# A nanobody against the helices of a DUF4351 protein

The target was a DUF4351 domain-containing protein from Nostocaceae, possibly a single domain of it. The site was a largely helical surface with adjoining loops, where nonpolar side chains sat among polar and charged ones. All structures and outcomes described here were computed, and none was measured.

Target sequence: MKEEGREQGQIGEAINLTIRLLTRKFGDIGEEKRSLICGLLLSVVQDLSEALLDFNNVHDLQVWLNNVKS

Starting nanobody: QVQLQESGGGLVQAGGSLRLSCAASGTISNILMMGWYRQAPGKERELVASITSGGRTNYADSVKGRFTISRDNAKNTVYLQMNSLKPEDTAVYYCAVVIRDGYDYYHVPFYWGQGTQVTVSS

In silico complex, binder last:
């Protein structure tokens, strides 16, 4: 992977895979949601990568993100 | 091309405080997240605290109530105020920055600092 970022590490790879999957399902999910996902703990990102299999729309993503933080 | 300048690490006694700073410079357009990770010997790098462009913060449970993340958007600088330090906080602390890839909606590149050692003695 010849990108601008030098090293992604475990968290970087997990976040990028999750964003890729969400983008494949729903198109551009928006900068705000990408920003929120980038700040999550690894275990939470891993939970999201499984939960997205059940999402039907971007609203489901927003609801999920709201509930994790509370 | 992004450069991260970390400062503020060092040796401190348990119960003490340190303030870490990380300034981002270079080709910077939109920063999605700035944060701090730490890695102790033999352990995986873990998130300590993050702050998003919209101001949303996240903390590892082990540091909540003791550490505070903040940012100065004008200087592209993130700070970590570390209070009530414990020996378990001993680690190399890495600044992390995620910058929006304006060309590609599928990727959010992470940039990492070189790390600053924090050592908390009993």
């Amino acid at each position: 992977m010849k990108e601008e970022g030098r090293e992604q590490g475990q968290i970087g790879e997990a976040i990028n895979l999750t964003i890729r999957l969400l983008t494949r399902k729903f198109g551009d999910i928006g900068e705000e949601k990408r920003s929120l996902i980038c700040g999550l703990l690894l275990s939470v990102v891993q939970d999201l990568s499984e939960a997205l299999l059940d999402f039907n729309n971007v609203h489901d993503l927003q609801v999920w993100l709201n509930n994790v933080k509370s | 091309q992004v450069q991260l300048q970390e400062s503020g690490g060092g040796l401190v006694q348990a119960g003490g405080s340190l303030r870490l700073s990380c300034a981002a410079s270079g080709t910077i357009s939109n920063i999605l997240m700035m944060g701090w990770y730490r890695q102790a010997p033999g352990k995986e790098r873990e998130l300590v605290a993050s702050i998003t462009s919209g101001g949303r913060t996240n903390y590892a449970d082990s540091v909540k109530g003791r550490f505070t993340i903040s940012r100065d958007n004008a200087k592209n600088t993130v700070y970590l105020q570390m209070n009530s330090l414990k020996p378990e906080d001993t680690a190399v602390y890495y600044c992390a920055v995620v910058i929006r890839d304006g060309y590609d909606y599928y990727h959010v590149p992470f940039y990492w600092g070189q790390g600053t050692q924090v050592t908390v003695s009993s």

Numbering runs sequentially along each chain, without an antibody scheme. In the starting model, the binding loops CDR1 and CDR2 lay mainly along the target from Glu31 to Gly39, while CDR3 reached from there across to Gln8 and Asn16. Each candidate carried one mutation and was compared with its parent, the best design up to that point.

## CDR1 and the base of CDR3

The first candidate had arginine in place of Tyr111, a CDR3 residue with no lasting contact with the target. Set against the parent, it ranked about equally for predicted binding and was not kept. Arginine found no steady partner either, which suggests that this position contributed little to the interface.

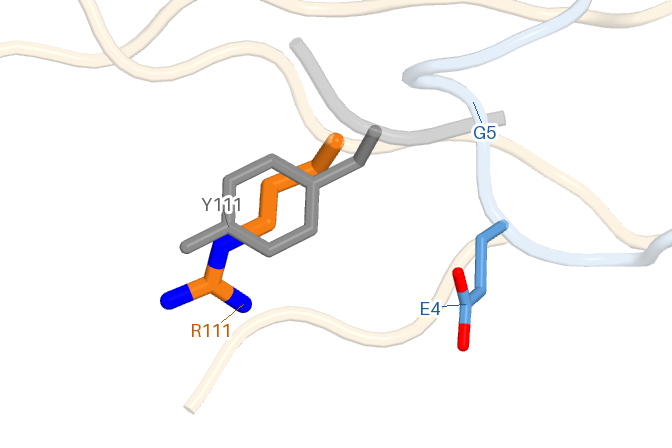
Arginine in place of Tyr111 near target Glu4 and Gly5, with the old side chain gray, the new one orange and the target's residues blue. Dashes in these pictures mark polar contacts in a single prediction; some don't hold up in repeat predictions, and the text doesn't count them.

Next came asparagine in place of Leu32 in CDR1. The leucine rested against target Glu31 and Ser35, with a backbone hydrogen bond to Ser35. The predicted verdict was a severe impairment of binding, and the nanobody could no longer be placed reliably on the target. A short, polar amide was probably a poor substitute for leucine's nonpolar surface against the helix. Leucine stayed.

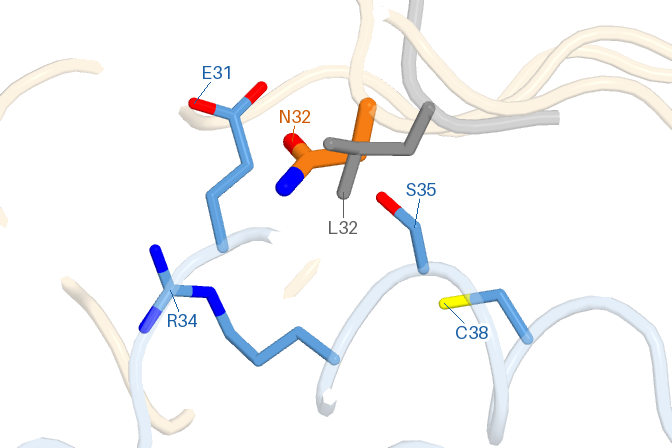
Asparagine in place of Leu32, with target Glu31, Arg34, Ser35 and Cys38.

Arginine was then tried in place of Phe110, a CDR3 residue that covered target Gly12 and Ile15 and made a backbone hydrogen bond to Gln8. This candidate fell far short of the parent in the prediction and was dropped. No trustworthy arrangement of the complex emerged. Glycine leaves an open patch on a helix, which a flat ring plausibly covered much better than a flexible, charged chain could.

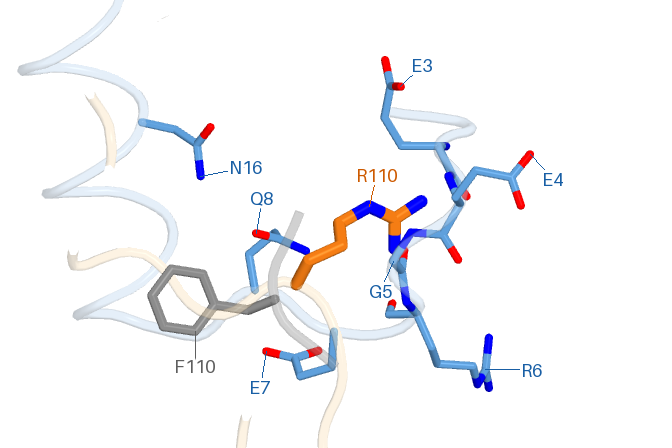
Arginine in place of Phe110, laid onto the parent's pose, with target Glu3 through Gln8 and Asn16.

Back in CDR1, valine went in place of Met33, which lay against target Cys38. The computed change in binding was a large decrease, and the binding geometry became uncertain. Valine is shorter and branches close to the backbone, so it may have lacked the reach and flexibility that methionine brought to this spot. Methionine was retained.

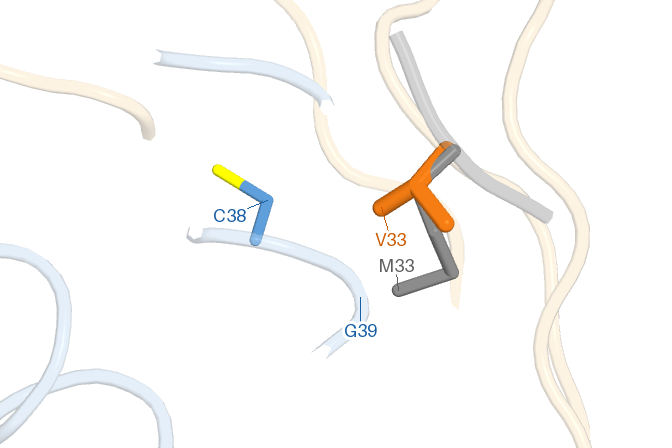
Valine in place of Met33, with target Cys38 and Gly39.

## Along the CDR3 loop

Glutamate in place of Pro109 altered a residue that only grazed target Gln8. Compared with the parent, the candidate ranked higher for predicted binding and became the new parent. Glutamate formed a salt bridge with target Arg6 and a hydrogen bond to Gln8. Its neighbor Phe110 gained packing against target Gln8 and Ile11, while the nanobody's Val108 lost touch with Ile19. The new polar contacts were a likely source of the gain, although releasing proline's backbone constraint may also have helped.

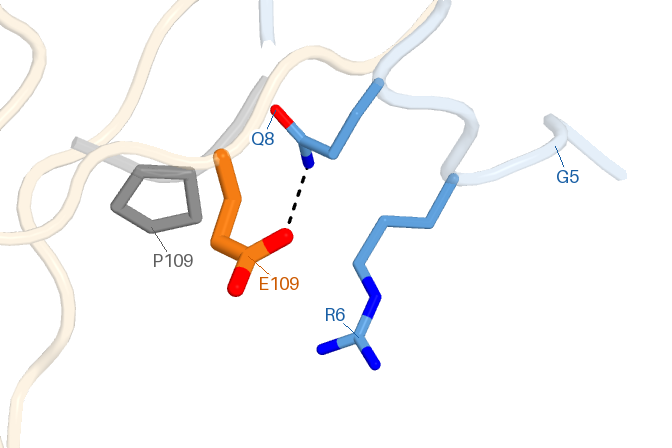
Glutamate in place of Pro109, with target Gly5, Arg6 and Gln8.

The next mutation put tyrosine in place of Gly102, which had no consistent partner on the target. With it, the modelled verdict was improved binding, so Tyr102 was carried forward alongside Glu109. The tyrosine made no steady contact either, and the nanobody's Phe110 lost its packing against target Gln8. The contacts did not explain the gain; an effect on the loop's shape was one possibility.

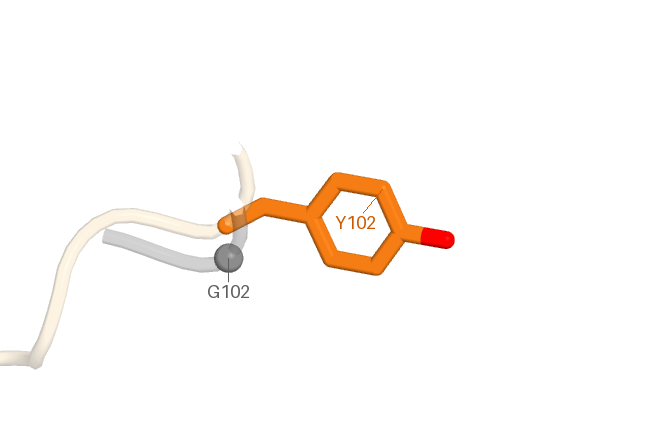
Tyrosine in place of Gly102, with no target residue near enough to be drawn.

Lysine in place of Arg100 kept the positive charge of a residue that formed a salt bridge with target Glu31. In predicted binding it underperformed the parent and was discarded. The bridge disappeared, and lysine sat near the target's positively charged Arg34. The nanobody also lost Leu32's packing against Cys38, Ser53's backbone hydrogen bond to Ser35 and Tyr105's hydrogen bond to Arg34. Arginine's longer reach and broad tip apparently put the charge where it was needed.

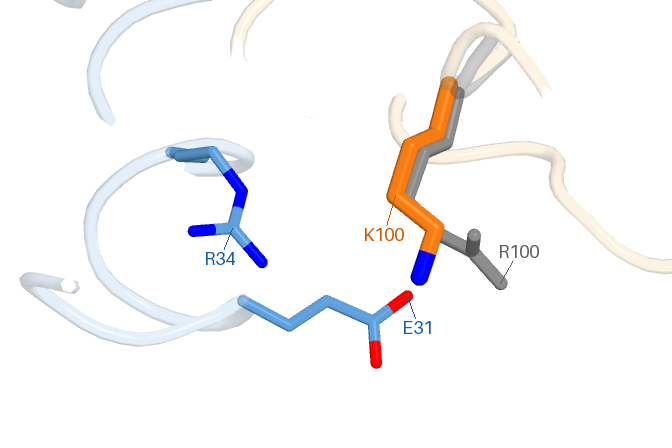
Lysine in place of Arg100, with target Glu31 and Arg34.

## The CDR2 face

Phenylalanine was tried in place of Arg56, which leaned on target Leu36 and hydrogen-bonded to the backbone of Leu65. Computed binding showed essentially no change, and the parent stood. The ring kept the Leu36 contact without the hydrogen bond. Elsewhere, the nanobody's Met33 gained contact with target Gly39, its Leu32 left Cys38, and both Leu32 and Ser53 lost backbone hydrogen bonds to Ser35. Arginine's charge and its bond to Leu65 thus seemed dispensable.

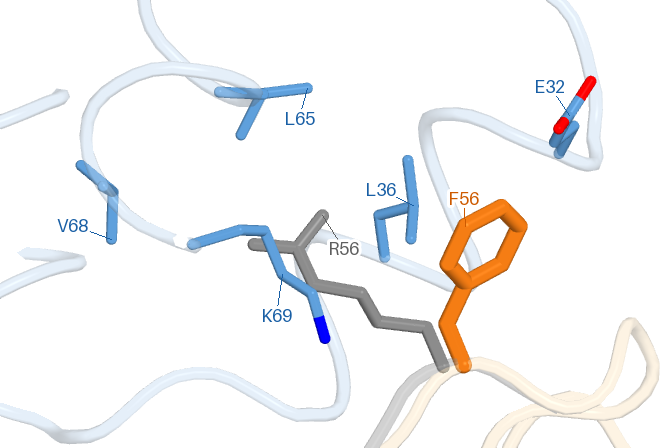
Phenylalanine in place of Arg56, with target Glu32, Leu36, Leu65, Val68 and Lys69.

Alanine in place of Thr52 trimmed a side chain that sat against target Ser35 and Leu36. Benchmarked against the parent, it ranked about level for predicted binding and was not adopted. Alanine touched the same residues, although the nanobody's distant Glu109 lost its packing against target Arg6. Threonine's hydroxyl group appeared to offer little net benefit here.

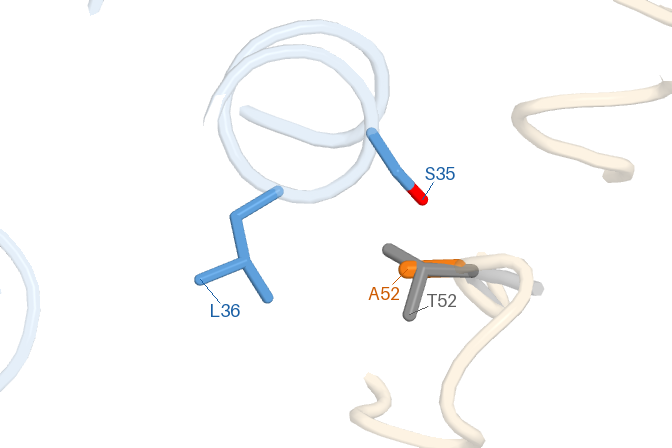
Alanine in place of Thr52, with target Ser35 and Leu36.

Another candidate carried arginine in place of Ser50. The serine lay against target Gly39 and hydrogen-bonded to its backbone. The prediction was for greatly impaired binding, with no dependable placement of the nanobody, so serine stayed. A serine that reaches the target's backbone implies a close approach, and there was probably no room for arginine.

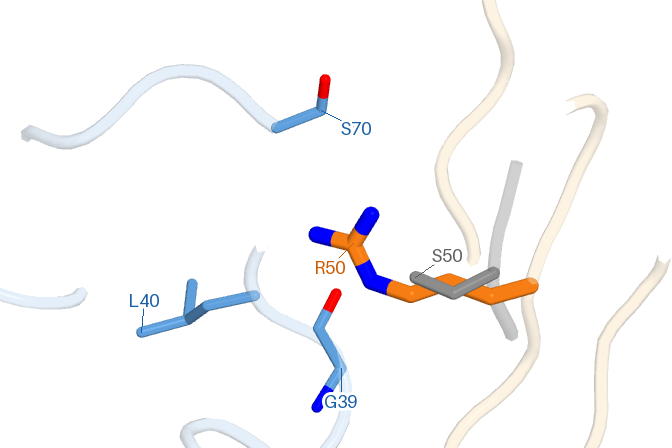
Arginine in place of Ser50, with target Gly39, Leu40 and Ser70.

Valine in place of Thr52 exchanged a hydroxyl for a methyl group at the contact with target Ser35 and Leu36. This candidate outperformed the parent in modelled binding, and Val52 joined Glu109 and Tyr102 in the new parent. Its contact partners were unchanged. Valine likely offered Leu36 a fuller nonpolar surface within the same shape, whereas alanine had removed the hydroxyl but given up bulk as well.

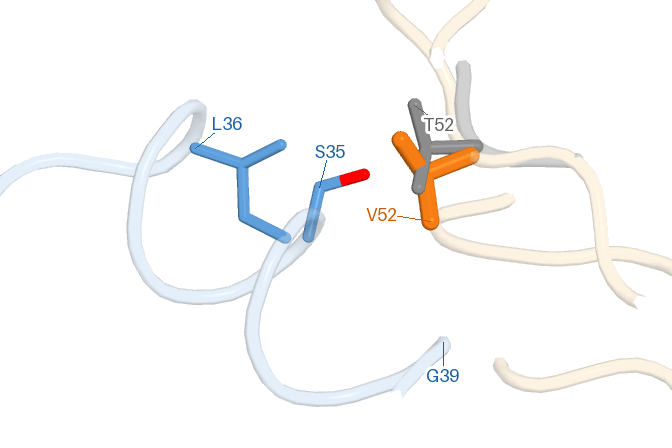
Valine in place of Thr52, with target Ser35, Leu36 and Gly39.

## Around target Cys38 and out to the edges

Tyrosine went in place of Leu32, which by now touched target Glu31, Ser35 and Cys38 and retained its backbone bond to Ser35. The expected change in binding was negligible, and leucine remained. Tyrosine preserved those contacts, added a hydrogen bond to Glu31 and reached target Arg34, while the nanobody's Tyr105 settled against Glu31. There was evidently room for a ring, but the added contacts brought no clear advantage.

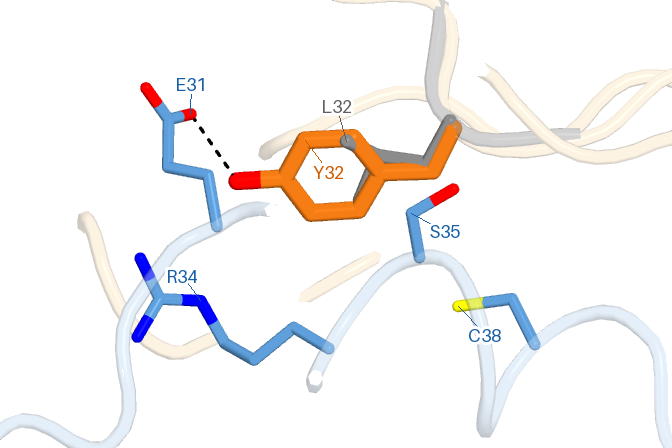
Tyrosine in place of Leu32, with target Glu31, Arg34, Ser35 and Cys38.

In CDR3, leucine in place of Val108 lengthened a residue that touched target Cys38 and made a backbone hydrogen bond to Asn16. It ranked below the parent for predicted binding and was set aside. Leucine kept both contacts and reached target Ile19, and the nanobody's Met33 picked up Gly39. However, its Leu32 lost Cys38, and its Phe110 lost the backbone bond to Gln8. The extra bulk may have nudged other parts of the interface out of position.

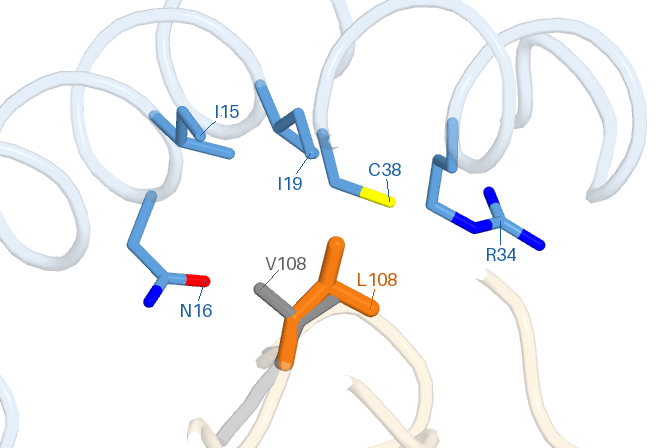
Leucine in place of Val108, with target Ile15, Asn16, Ile19, Arg34 and Cys38.

Histidine was then put in place of Tyr59, a CDR2 residue with a backbone hydrogen bond to target Ser70. The computed verdict was no real change in binding, so the parent was kept. Histidine had no persistent contact with the target. The bond to Ser70, at the very end of the target chain, was probably worth little.

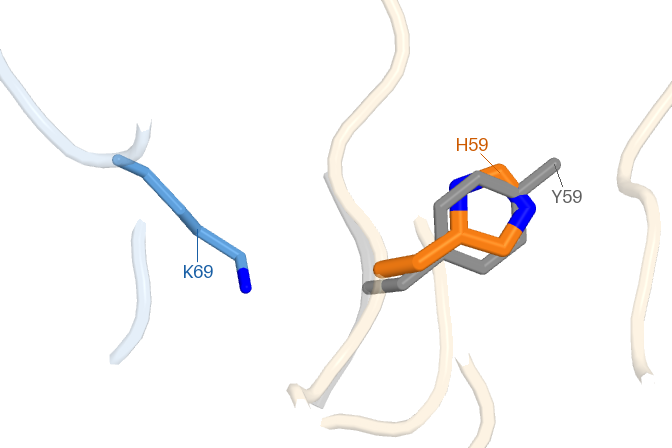
Histidine in place of Tyr59, with target Lys69.

Isoleucine in place of Leu32 shifted the branch point of the side chain lying on target Glu31, Ser35 and Cys38. The candidate trailed the parent in predicted binding and was not retained. All those contacts survived, as did the backbone bond to Ser35, so they offered no explanation. Branching next to the backbone may have fitted this spot less comfortably.

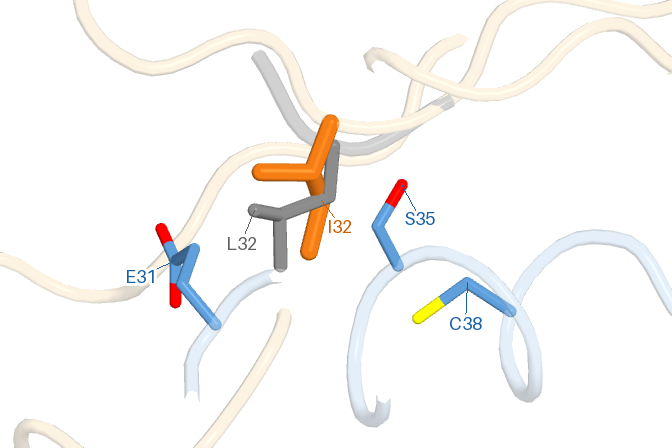
Isoleucine in place of Leu32, with target Glu31, Ser35 and Cys38.

Tyrosine in place of His107 changed a CDR3 residue that both rested on target Asn16 and hydrogen-bonded to it. Modelled binding was about unchanged, and histidine stayed. Tyrosine lost the hydrogen bond but lay against both Asn16 and Gln8, so broader packing may have made up for the missing polar contact.

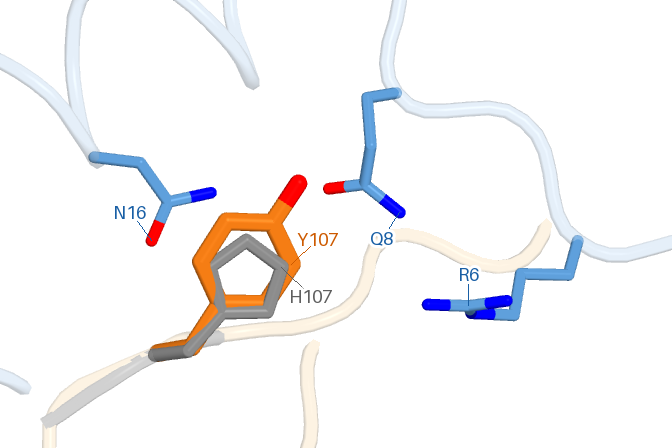
Tyrosine in place of His107, with target Arg6, Gln8 and Asn16.

Leucine was also tried in place of Val98, another CDR3 residue in contact with target Cys38. Relative to the parent, it ranked far lower for predicted binding and was rejected. Leucine still touched Cys38, so the contacts alone did not account for the drop. As at position 108, a longer side chain may have crowded an already snug fit.

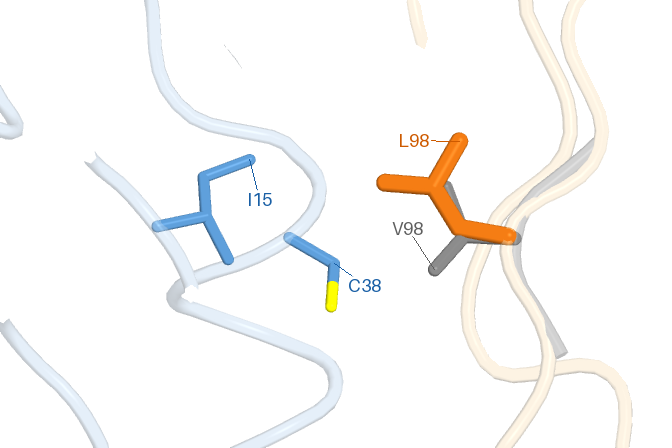
Leucine in place of Val98, with target Ile15 and Cys38.

Lysine in place of Leu32 brought a positive charge to the CDR1 contact with target Glu31, Ser35 and Cys38. The predicted verdict was weaker binding, and leucine was kept. Lysine formed a salt bridge with Glu31 and held on to Ser35 and Cys38, while the nanobody's Tyr105 gained a hydrogen bond and packing with Glu31. Since Arg100 already paired with that glutamate, another bridge perhaps could not repay the loss of leucine's nonpolar fit.

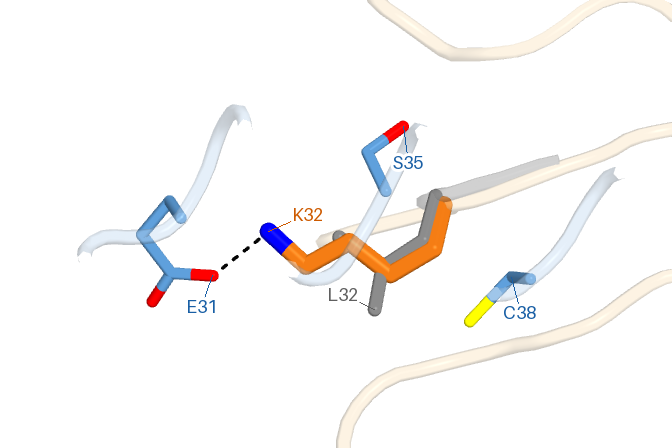
Lysine in place of Leu32, with target Glu31, Ser35 and Cys38.

## The interface as a whole

The best design combined valine in place of Thr52, tyrosine in place of Gly102 and glutamate in place of Pro109. It ranked far above the starting nanobody for predicted binding, and its interface was modelled with confidence.

Final sequence: QVQLQESGGGLVQAGGSLRLSCAASGTISNILMMGWYRQAPGKERELVASIVSGGRTNYADSVKGRFTISRDNAKNTVYLQMNSLKPEDTAVYYCAVVIRDYYDYYHVEFYWGQGTQVTVSS

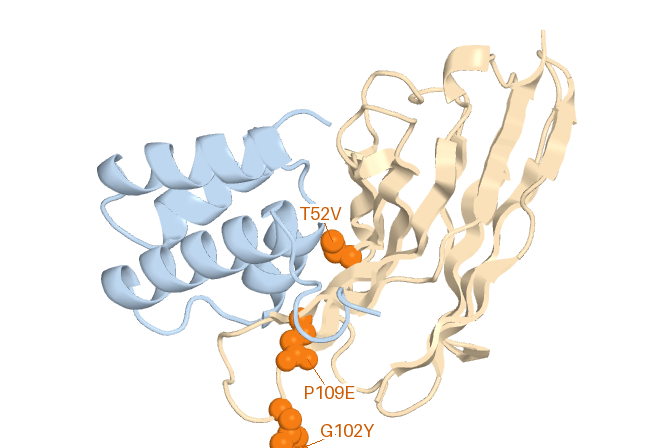
The final complex, with the target pale blue, the nanobody pale orange and the side chains that differ from the start shown as orange spheres.

The predictions favored closely fitted nonpolar side chains around target Cys38, supplied by the nanobody's Leu32, Met33, Val98 and Val108. Position 32 accepted leucine or tyrosine, but did worse with isoleucine or lysine and far worse with asparagine. In CDR2, the preference was for a small serine at 50 against target Gly39 and for valine at 52 against Ser35 and Leu36. Phe110 provided an aromatic cover for target Ile11, Gly12 and Ile15. The framework's Tyr37, Leu47 and Trp112 also touched the target but were never varied.

Among charged residues, the models favored arginine at 100, paired with target Glu31, and glutamate over proline at 109, although its contacts with Arg6 and Gln8 were not among the steady ones in the final model. Tyrosine was preferred to glycine at 102 without any steady contact. Positions 56, 59, 107 and 111 each tolerated the one replacement tried.

The predictions argued against lengthening the valines at 98 and 108, shortening Met33 to valine, putting arginine at 50 or 110, and treating lysine as equivalent to Arg100. On this surface, they seemed to reward a side chain's size and shape more reliably than the addition of another contact.